Client: The target is holo-[acyl-carrier-protein] synthase from a Bacillota bacterium: MLSAPNRKRSPVQIKGCGVDLIEVARIAGAIKKEKFRQRVYTARERHELKTKRAESWAARFAAKEAVMKALGRGFGQGVSFLDIEISQDEWGKPQVHLQGRTLKLAETLGVGQLFLSLSHTKDLAIAYVIALGEE

The starting design is a 71-residue minibinder: SSLASILDKDGNPKKKFTKEDVKLLKKLKKLLEKIMDNIYEQLQSAGFEGMTAEEWVAFVKAQFKEALAKQ

Computed backbone of the complex, before any changes:
């Protein structure tokens, strides 16, 4: 995990960051299974995604993975897919909402905000997360 | 095309790229550039002043290389 560069005079600091790349075809296959959908996506996400192409499902998967990496954790290390909910605001910008143990971990790490960007093609999805917090 | 096609069996970048590998790399570059610009804009809107744009690009490229090597 690469540390953020030394900050000059900012009262907020990068606490972590994560990037995830995923092949859409992998997620397209996986989401055919109800167990996978229920284990990875919240009820709200499944409702929002049911009319979307696999690229959108893959982008949210990548976003969740990127959040876990930004918190310095892998699956089963105090973070969970269902604790991380990706949504869009009224302008279409993606938002990250944490709950449960994952929220508590983020608070313990001093994370005040998570910034997310995601993009995809037919074949690939990428997500990038920056965790910001005060010194 | 797949992310594995640009890596050897040990997870390092291949020494030779096929035409399909080059197409994949160009797609990855485009996606990464879009992500870099978007996050930088969000950081600036939140008042983050710890990096210039040039420092940001270097930071993200280093993270991307590390993430790709761990695929």
């Amino acid at each position: 995990m690469l540390s953020a560069p030394n900050r000059k005079r900012s009262p907020v600091q990068i606490k972590g960051c994560g990037v995830d790349l995923i092949e859409v075809a992998r997620i397209a296959g996986a989401i055919k299974k109800e167990k996978f959908r229920q284990r990875v996506y919240t009820a709200r996400e499944r409702h929002e995604l049911k009319t979307k192409r696999a690229e959108s499902w893959a982008a949210r998967f990548a976003a969740k993975e990127a959040v876990m990496k930004a918190l310095g954790r892998g699956f089963g290390q105090g973070v969970s897919f269902l604790d991380i909910e990706i949504s869009q605001d009224e302008w279409g910008k993606p938002q990250v909402h944490l709950q449960g143990r994952t929220l508590k971990l983020a608070e313990t790490l001093g994370v005040g905000q998570l910034f997310l960007s995601l993009s995809h093609t037919k074949d690939l999805a990428i997500a990038y997360v920056i965790a910001l917090g005060e010194e | 095309s797949s992310l594995a096609s640009i890596l050897d069996k040990d997870g390092n970048p291949k020494k030779k790229f096929t035409k399909e590998d080059v197409k994949l790399l160009k797609k990855l570059k485009k996606l990464l550039e879009k992500i870099m610009d978007n996050i930088y804009e969000q950081l600036q809107s939140a008042g983050f002043e710890g990096m210039t744009a040039e420092e940001w690009v270097a930071f993200v490229k280093a993270q991307f290389k590390e993430a790709l090597a761990k695929q």

How does it sit?

Consultant: Two helices lie across the target's strands. In helix 1, binder L31, I35, I39 and L43 cover a stretch from target L124 and I126 to F115 and L132. In helix 2, binder W56, V60 and Q63 surround target Y128. Structures and outcomes alike are a model's predictions, with nothing measured in a lab. Each variant is compared with the parent, the best design so far.

Client: What about I35→V? The isoleucine meets target S117, L118, I126 and Y128.

Consultant: It is computed to be strongly favorable and becomes the parent. Valine keeps those partners, while binder L32 gains target I126 and binder I39 gains target I130. Losing one carbon probably lets the helix settle closer.

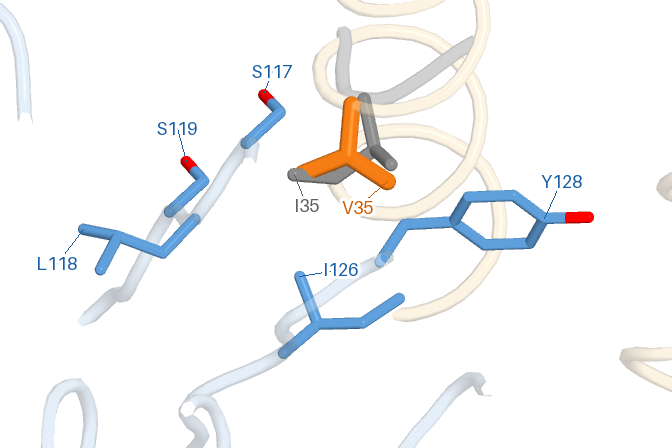
I35→V near target S117, I126 and Y128, with the old side chain gray, the new one orange and target residues blue. Here and below, any dashes link polar atoms that lie close in one sampled model; the text goes by what most predictions agree on, which may be fewer bonds.

Client: And L43→F, where leucine rests against target F115, I130 and L132?

Consultant: Binding is far less likely, by the model. No reliable placement emerges, perhaps because the ring is too bulky for this hydrophobic patch.

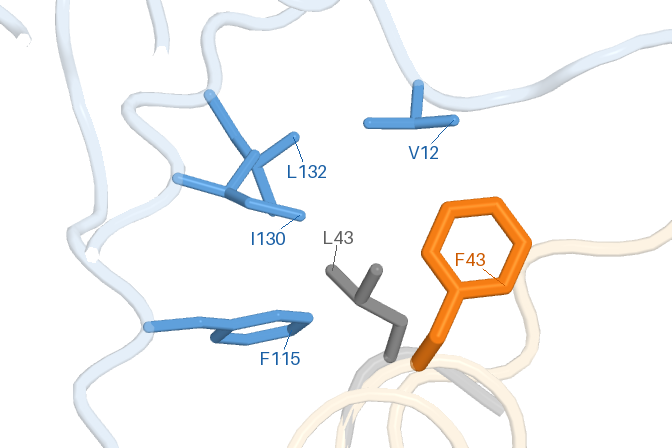
L43→F beside target F115, I130 and L132.

Client: Take K34→S/Q42→W/F48→T. The lysine grazes target S117 and S119, the glutamine meets target F115 and hydrogen-bonds to the L116 backbone, and the loop phenylalanine touches target I14 and L132.

Consultant: The set is computed to be strongly unfavorable, leaving the binder's position uncertain. Losing the hydrogen bond or the loop's packing could matter, but no swap is isolated.

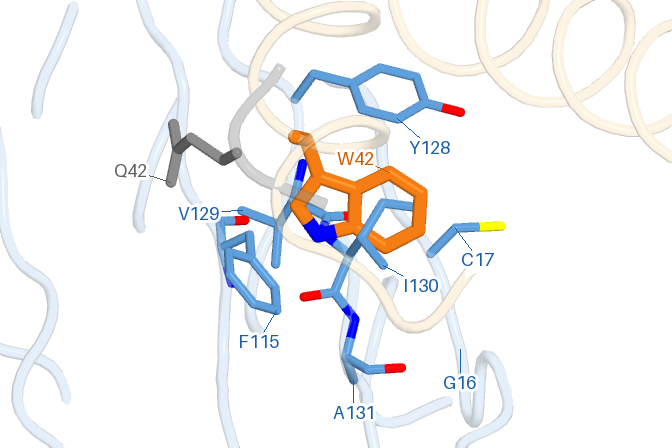
Q42→W laid onto the parent's pose, near target F115, Y128 and I130.

Client: What of V35→A, against target S117, L118, I126 and Y128?

Consultant: The model makes it much less likely to bind. A backbone hydrogen bond to target S117 replaces the packing, and contacts appear elsewhere with target P5, R7 and V12. Alanine seems too small to fill the site.

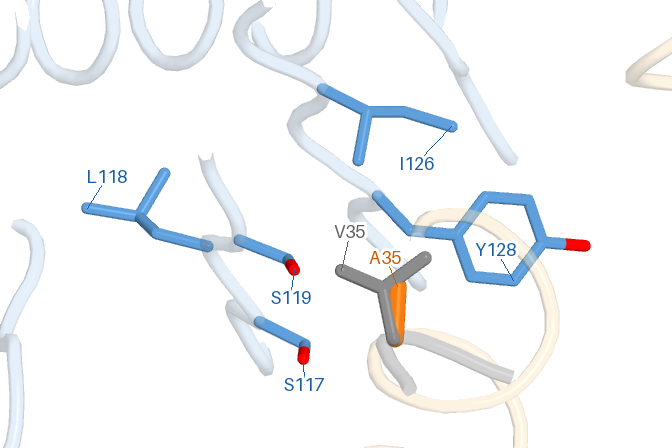
V35→A among target S117, L118, I126 and Y128.

Client: And F48→W, in the loop touching target I14 and L132?

Consultant: That is computed to be favorable and is carried forward. Tryptophan has the same partners, and its broader ring may cover them more fully.

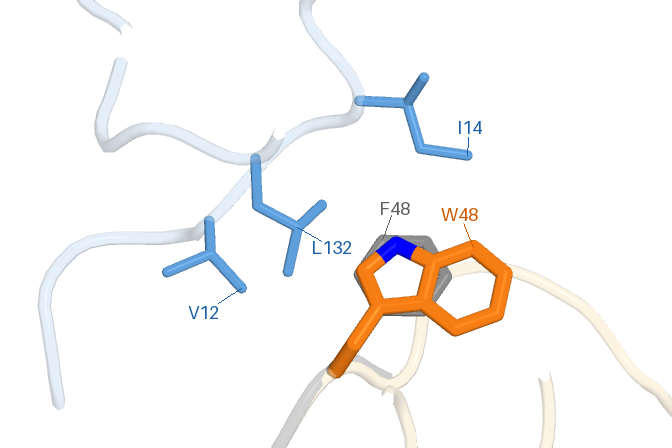
F48→W beside target V12, I14 and L132.

Client: Consider L31→S/F59→I/F64→Y. The leucine contacts target S119, H120, T121, L124 and I126. In helix 2, F59 meets target C17, and binder F64 meets target L21 and I126.

Consultant: Predicted binding becomes far less likely. The binder sits differently, with S31 and I59 holding no consistent contact and Y64 just brushing target Y128. Lost hydrophobic anchoring is a plausible shared cause.

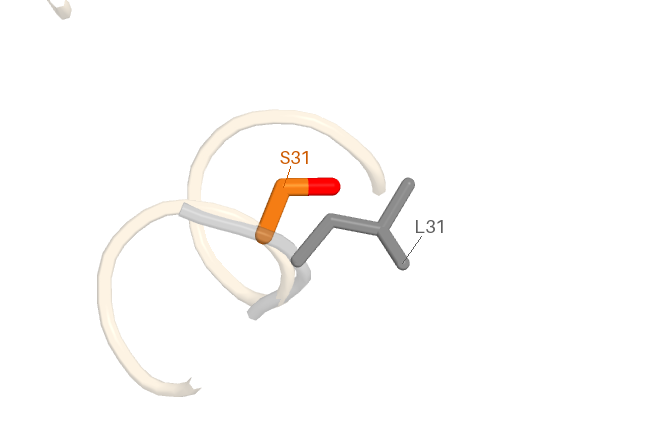
L31→S, with the parent laid onto the variant's pose.

Client: What about L31→E alone, at that site spanning target S119 to I126?

Consultant: It is computed to be very unfavorable. Glutamate hydrogen-bonds to target S119 and touches T121, but gives up H120, L124 and I126. A charge probably suits this partly greasy surface poorly.

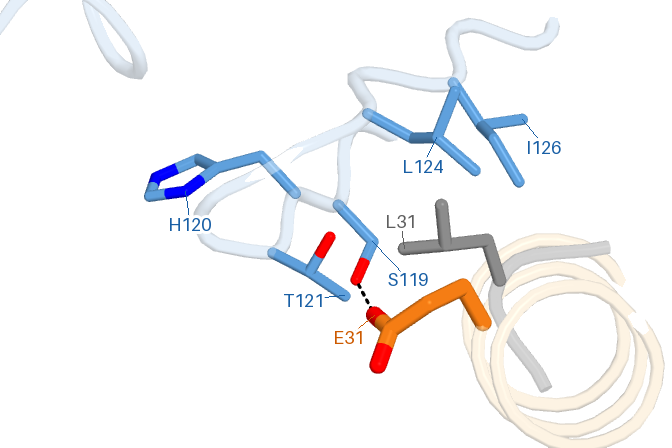
L31→E near target S119, T121, L124 and I126.

Client: And V35→H, where valine sits among target S117, L118, I126 and Y128?

Consultant: By the model, this variant is far less likely to bind, and it has no dependable pose. Histidine is probably too large and polar. Given the isoleucine and alanine results, the site appears to fit valine closely.

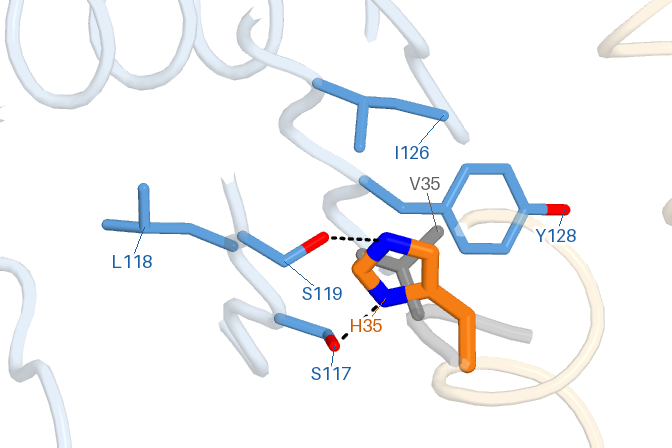
V35→H among target S117, L118, I126 and Y128.

Client: How does Q63→W fare? In this parent, the helix 2 glutamine touches target C17.

Consultant: The computed effect is strongly unfavorable. The model cannot place the binder with confidence, possibly for lack of room for the indole.

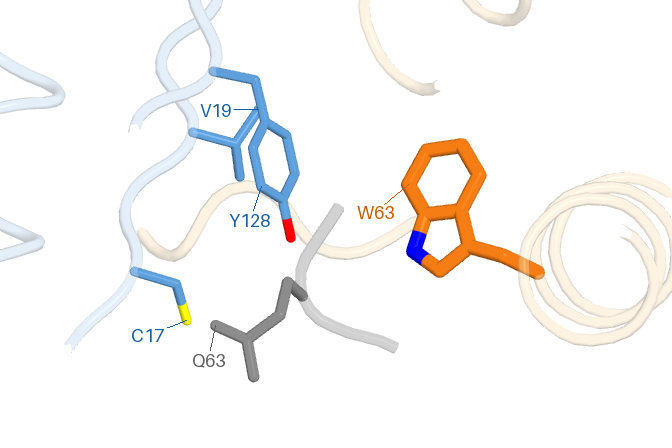
Q63→W laid onto the parent's pose, near target C17, V19 and Y128.

Client: Take F17→L/K27→E/N38→D. Loop residue F17 has no regular target partner. In helix 1, the lysine touches target L124 and forms a salt bridge with D123, while the asparagine hydrogen-bonds to target S117.

Consultant: Together they are computed to be favorable, making a new parent. L17 stays off the interface, D38 keeps the bond to target S117, and E27 hydrogen-bonds to target T121 despite the like charge of target D123 nearby. Binder W56, Q63 and F64 gain packing against target Y128, while binder F59 and F64 leave target C17 and L21, respectively. That regrouping may help, but no single swap can take the credit.

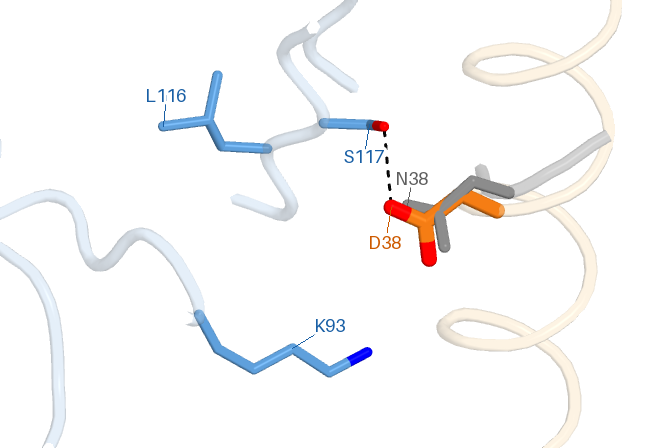
N38→D near target K93, L116 and S117.

Client: And G50→N? This loop glycine skims target P5, N6 and R7.

Consultant: Binding is much less likely, by the model. The pose changes, and asparagine only grazes target R7. The loop may need a backbone shape that glycine adopts more easily.

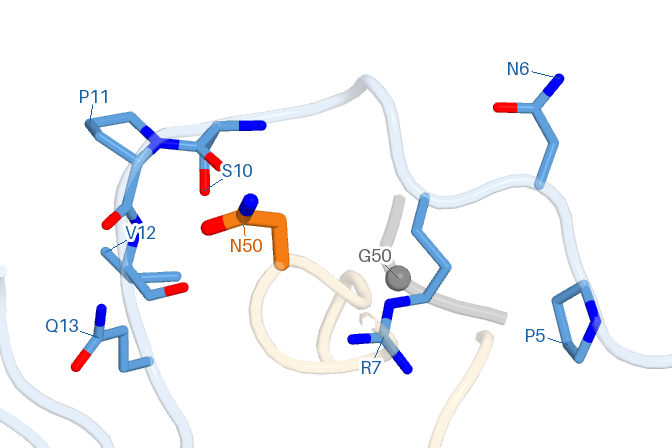
G50→N near target P5, N6 and R7.

Client: What of Q63→A? The glutamine now lies against target C17 and Y128, hydrogen-bonding to the tyrosine.

Consultant: It is computed to be strongly unfavorable. Alanine hardly reaches target C17, V19 and Y128, so the lost bond and packing are the likely cost.

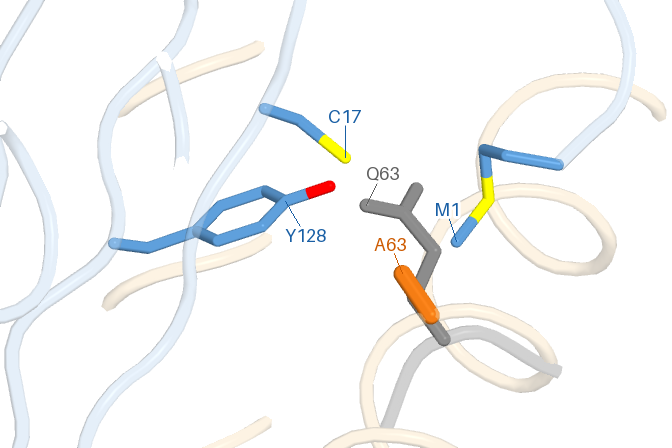
Q63→A beside target C17 and Y128.

Client: And F59→Y, whose ring now touches target A4?

Consultant: Predicted binding is essentially unchanged, so the parent stays. Tyrosine meets target I14 instead, suggesting a loosely held position that tolerates a hydroxyl.

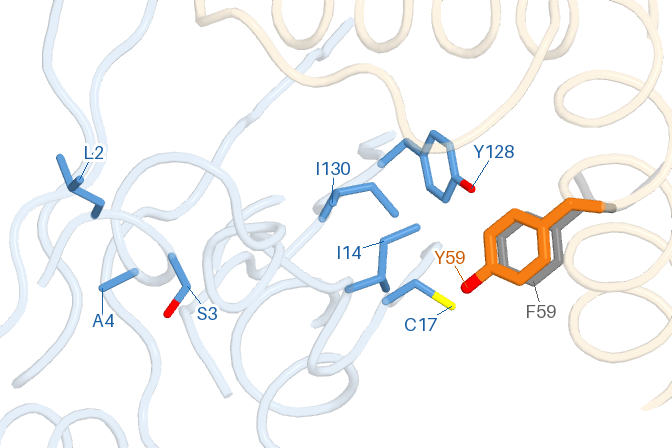
F59→Y near target A4, I14 and C17.

Client: How about Q63→G, at the glutamine touching target C17 and bonded to Y128?

Consultant: The model finds it less likely to bind. Glycine just brushes target V19. Binder F59 regains target C17, and binder F64 trades target Y128 for L21. The missing hydrogen bond probably matters again, and this repacking may explain a smaller loss than with alanine.

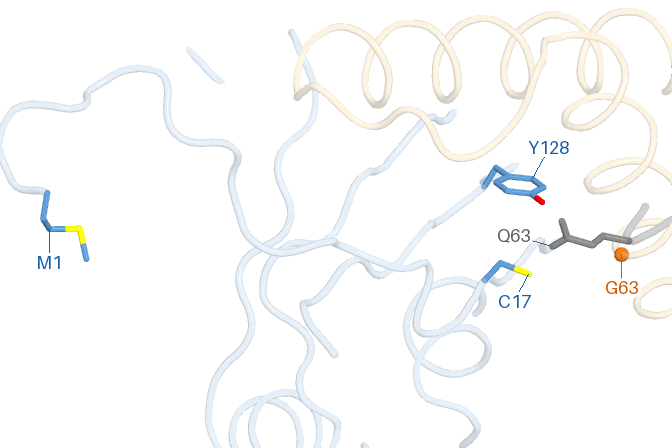
Q63→G beside target C17 and Y128.

Client: What about E66→K, in helix 2, with no lasting target contact?

Consultant: It is computed to be very unfavorable, and the pose becomes uncertain. The contacts do not explain this, though reversing a charge might disturb the binder's own electrostatics.

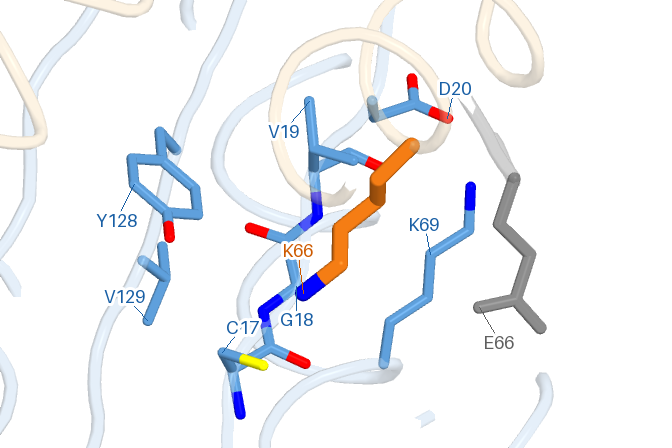
E66→K laid onto the parent's pose, near target V19, D20 and K69.

Client: And K34→R, where the helix 1 lysine leans on target S119?

Consultant: The computed effect is neutral, and lysine is kept. Arginine lightly touches target S117, S119 and H120, so either long, basic side chain seems acceptable.

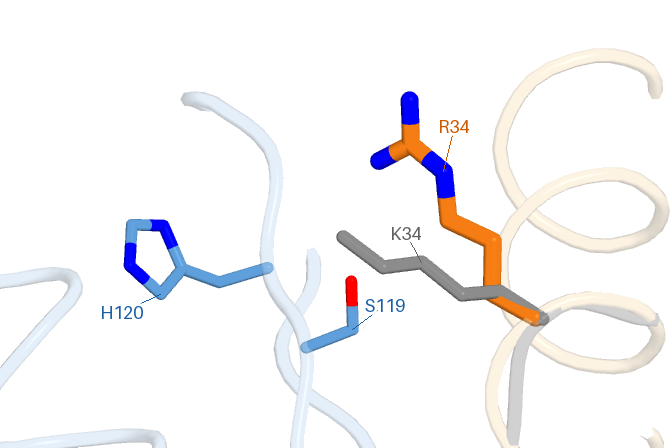
K34→R beside target S119 and H120.

Client: What does F64→Y do alone? The ring rests on target V19 and Y128.

Consultant: It makes binding far less likely, by the model. Tyrosine keeps target V19 but loses Y128, perhaps because its hydroxyl fits poorly in a nonpolar contact.

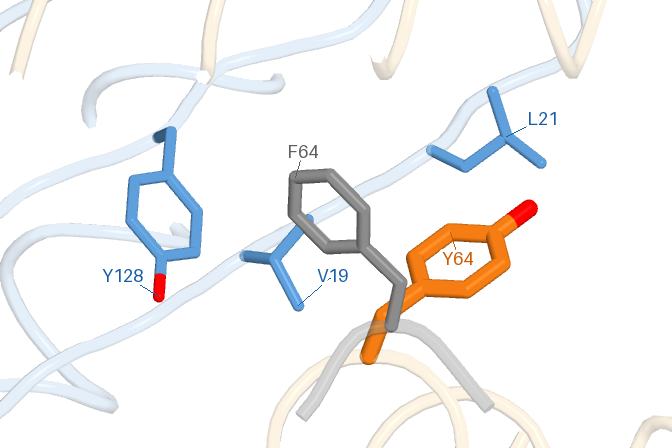
F64→Y near target V19, L21 and Y128.

Client: Which design is best overall?

Consultant: The one carrying F17→L/K27→E/I35→V/N38→D/F48→W, predicted to be far more likely to bind than the start, with a confidently modelled interface: SSLASILDKDGNPKKKLTKEDVKLLKELKKLLEKVMDDIYEQLQSAGWEGMTAEEWVAFVKAQFKEALAKQ

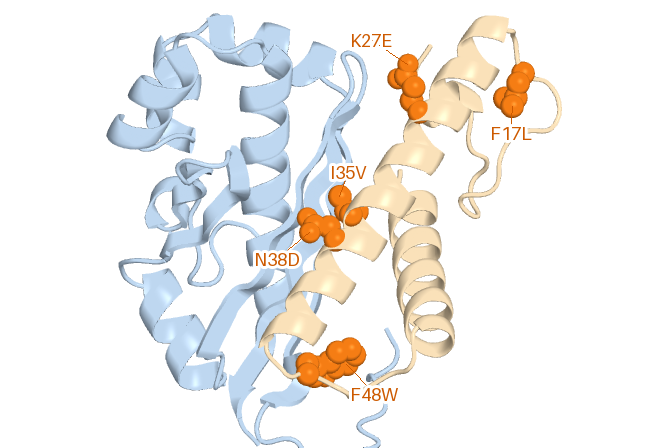
The final complex, with the target pale blue, the binder pale orange and side chains changed from the start as orange spheres.

Client: So what does this target want from a binder?

Consultant: The predictions favor closely fitted hydrophobic side chains across its strands. On helix 1, that means leucine at 31 against target L124 and I126, valine at 35 against target I126 and Y128, and binder I39 and L43 over target F115 and I130. In the loop, they favor tryptophan at 48 over target I14 and L132, and glycine at 50. Helix 2 gathers around target Y128, with glutamine at 63 for a hydrogen bond and phenylalanine at 64 for packing.

Binder E27, D38 and Q42 add hydrogen bonds to target T121, S117 and the L116 backbone, though their separate worth is untested. Binder positions 34 and 59 tolerate conservative swaps. The predictions argue against glutamate at 31, enlarging or shrinking V35 or Q63, phenylalanine at 43, asparagine at 50, tyrosine at 64 and charge reversal at 66.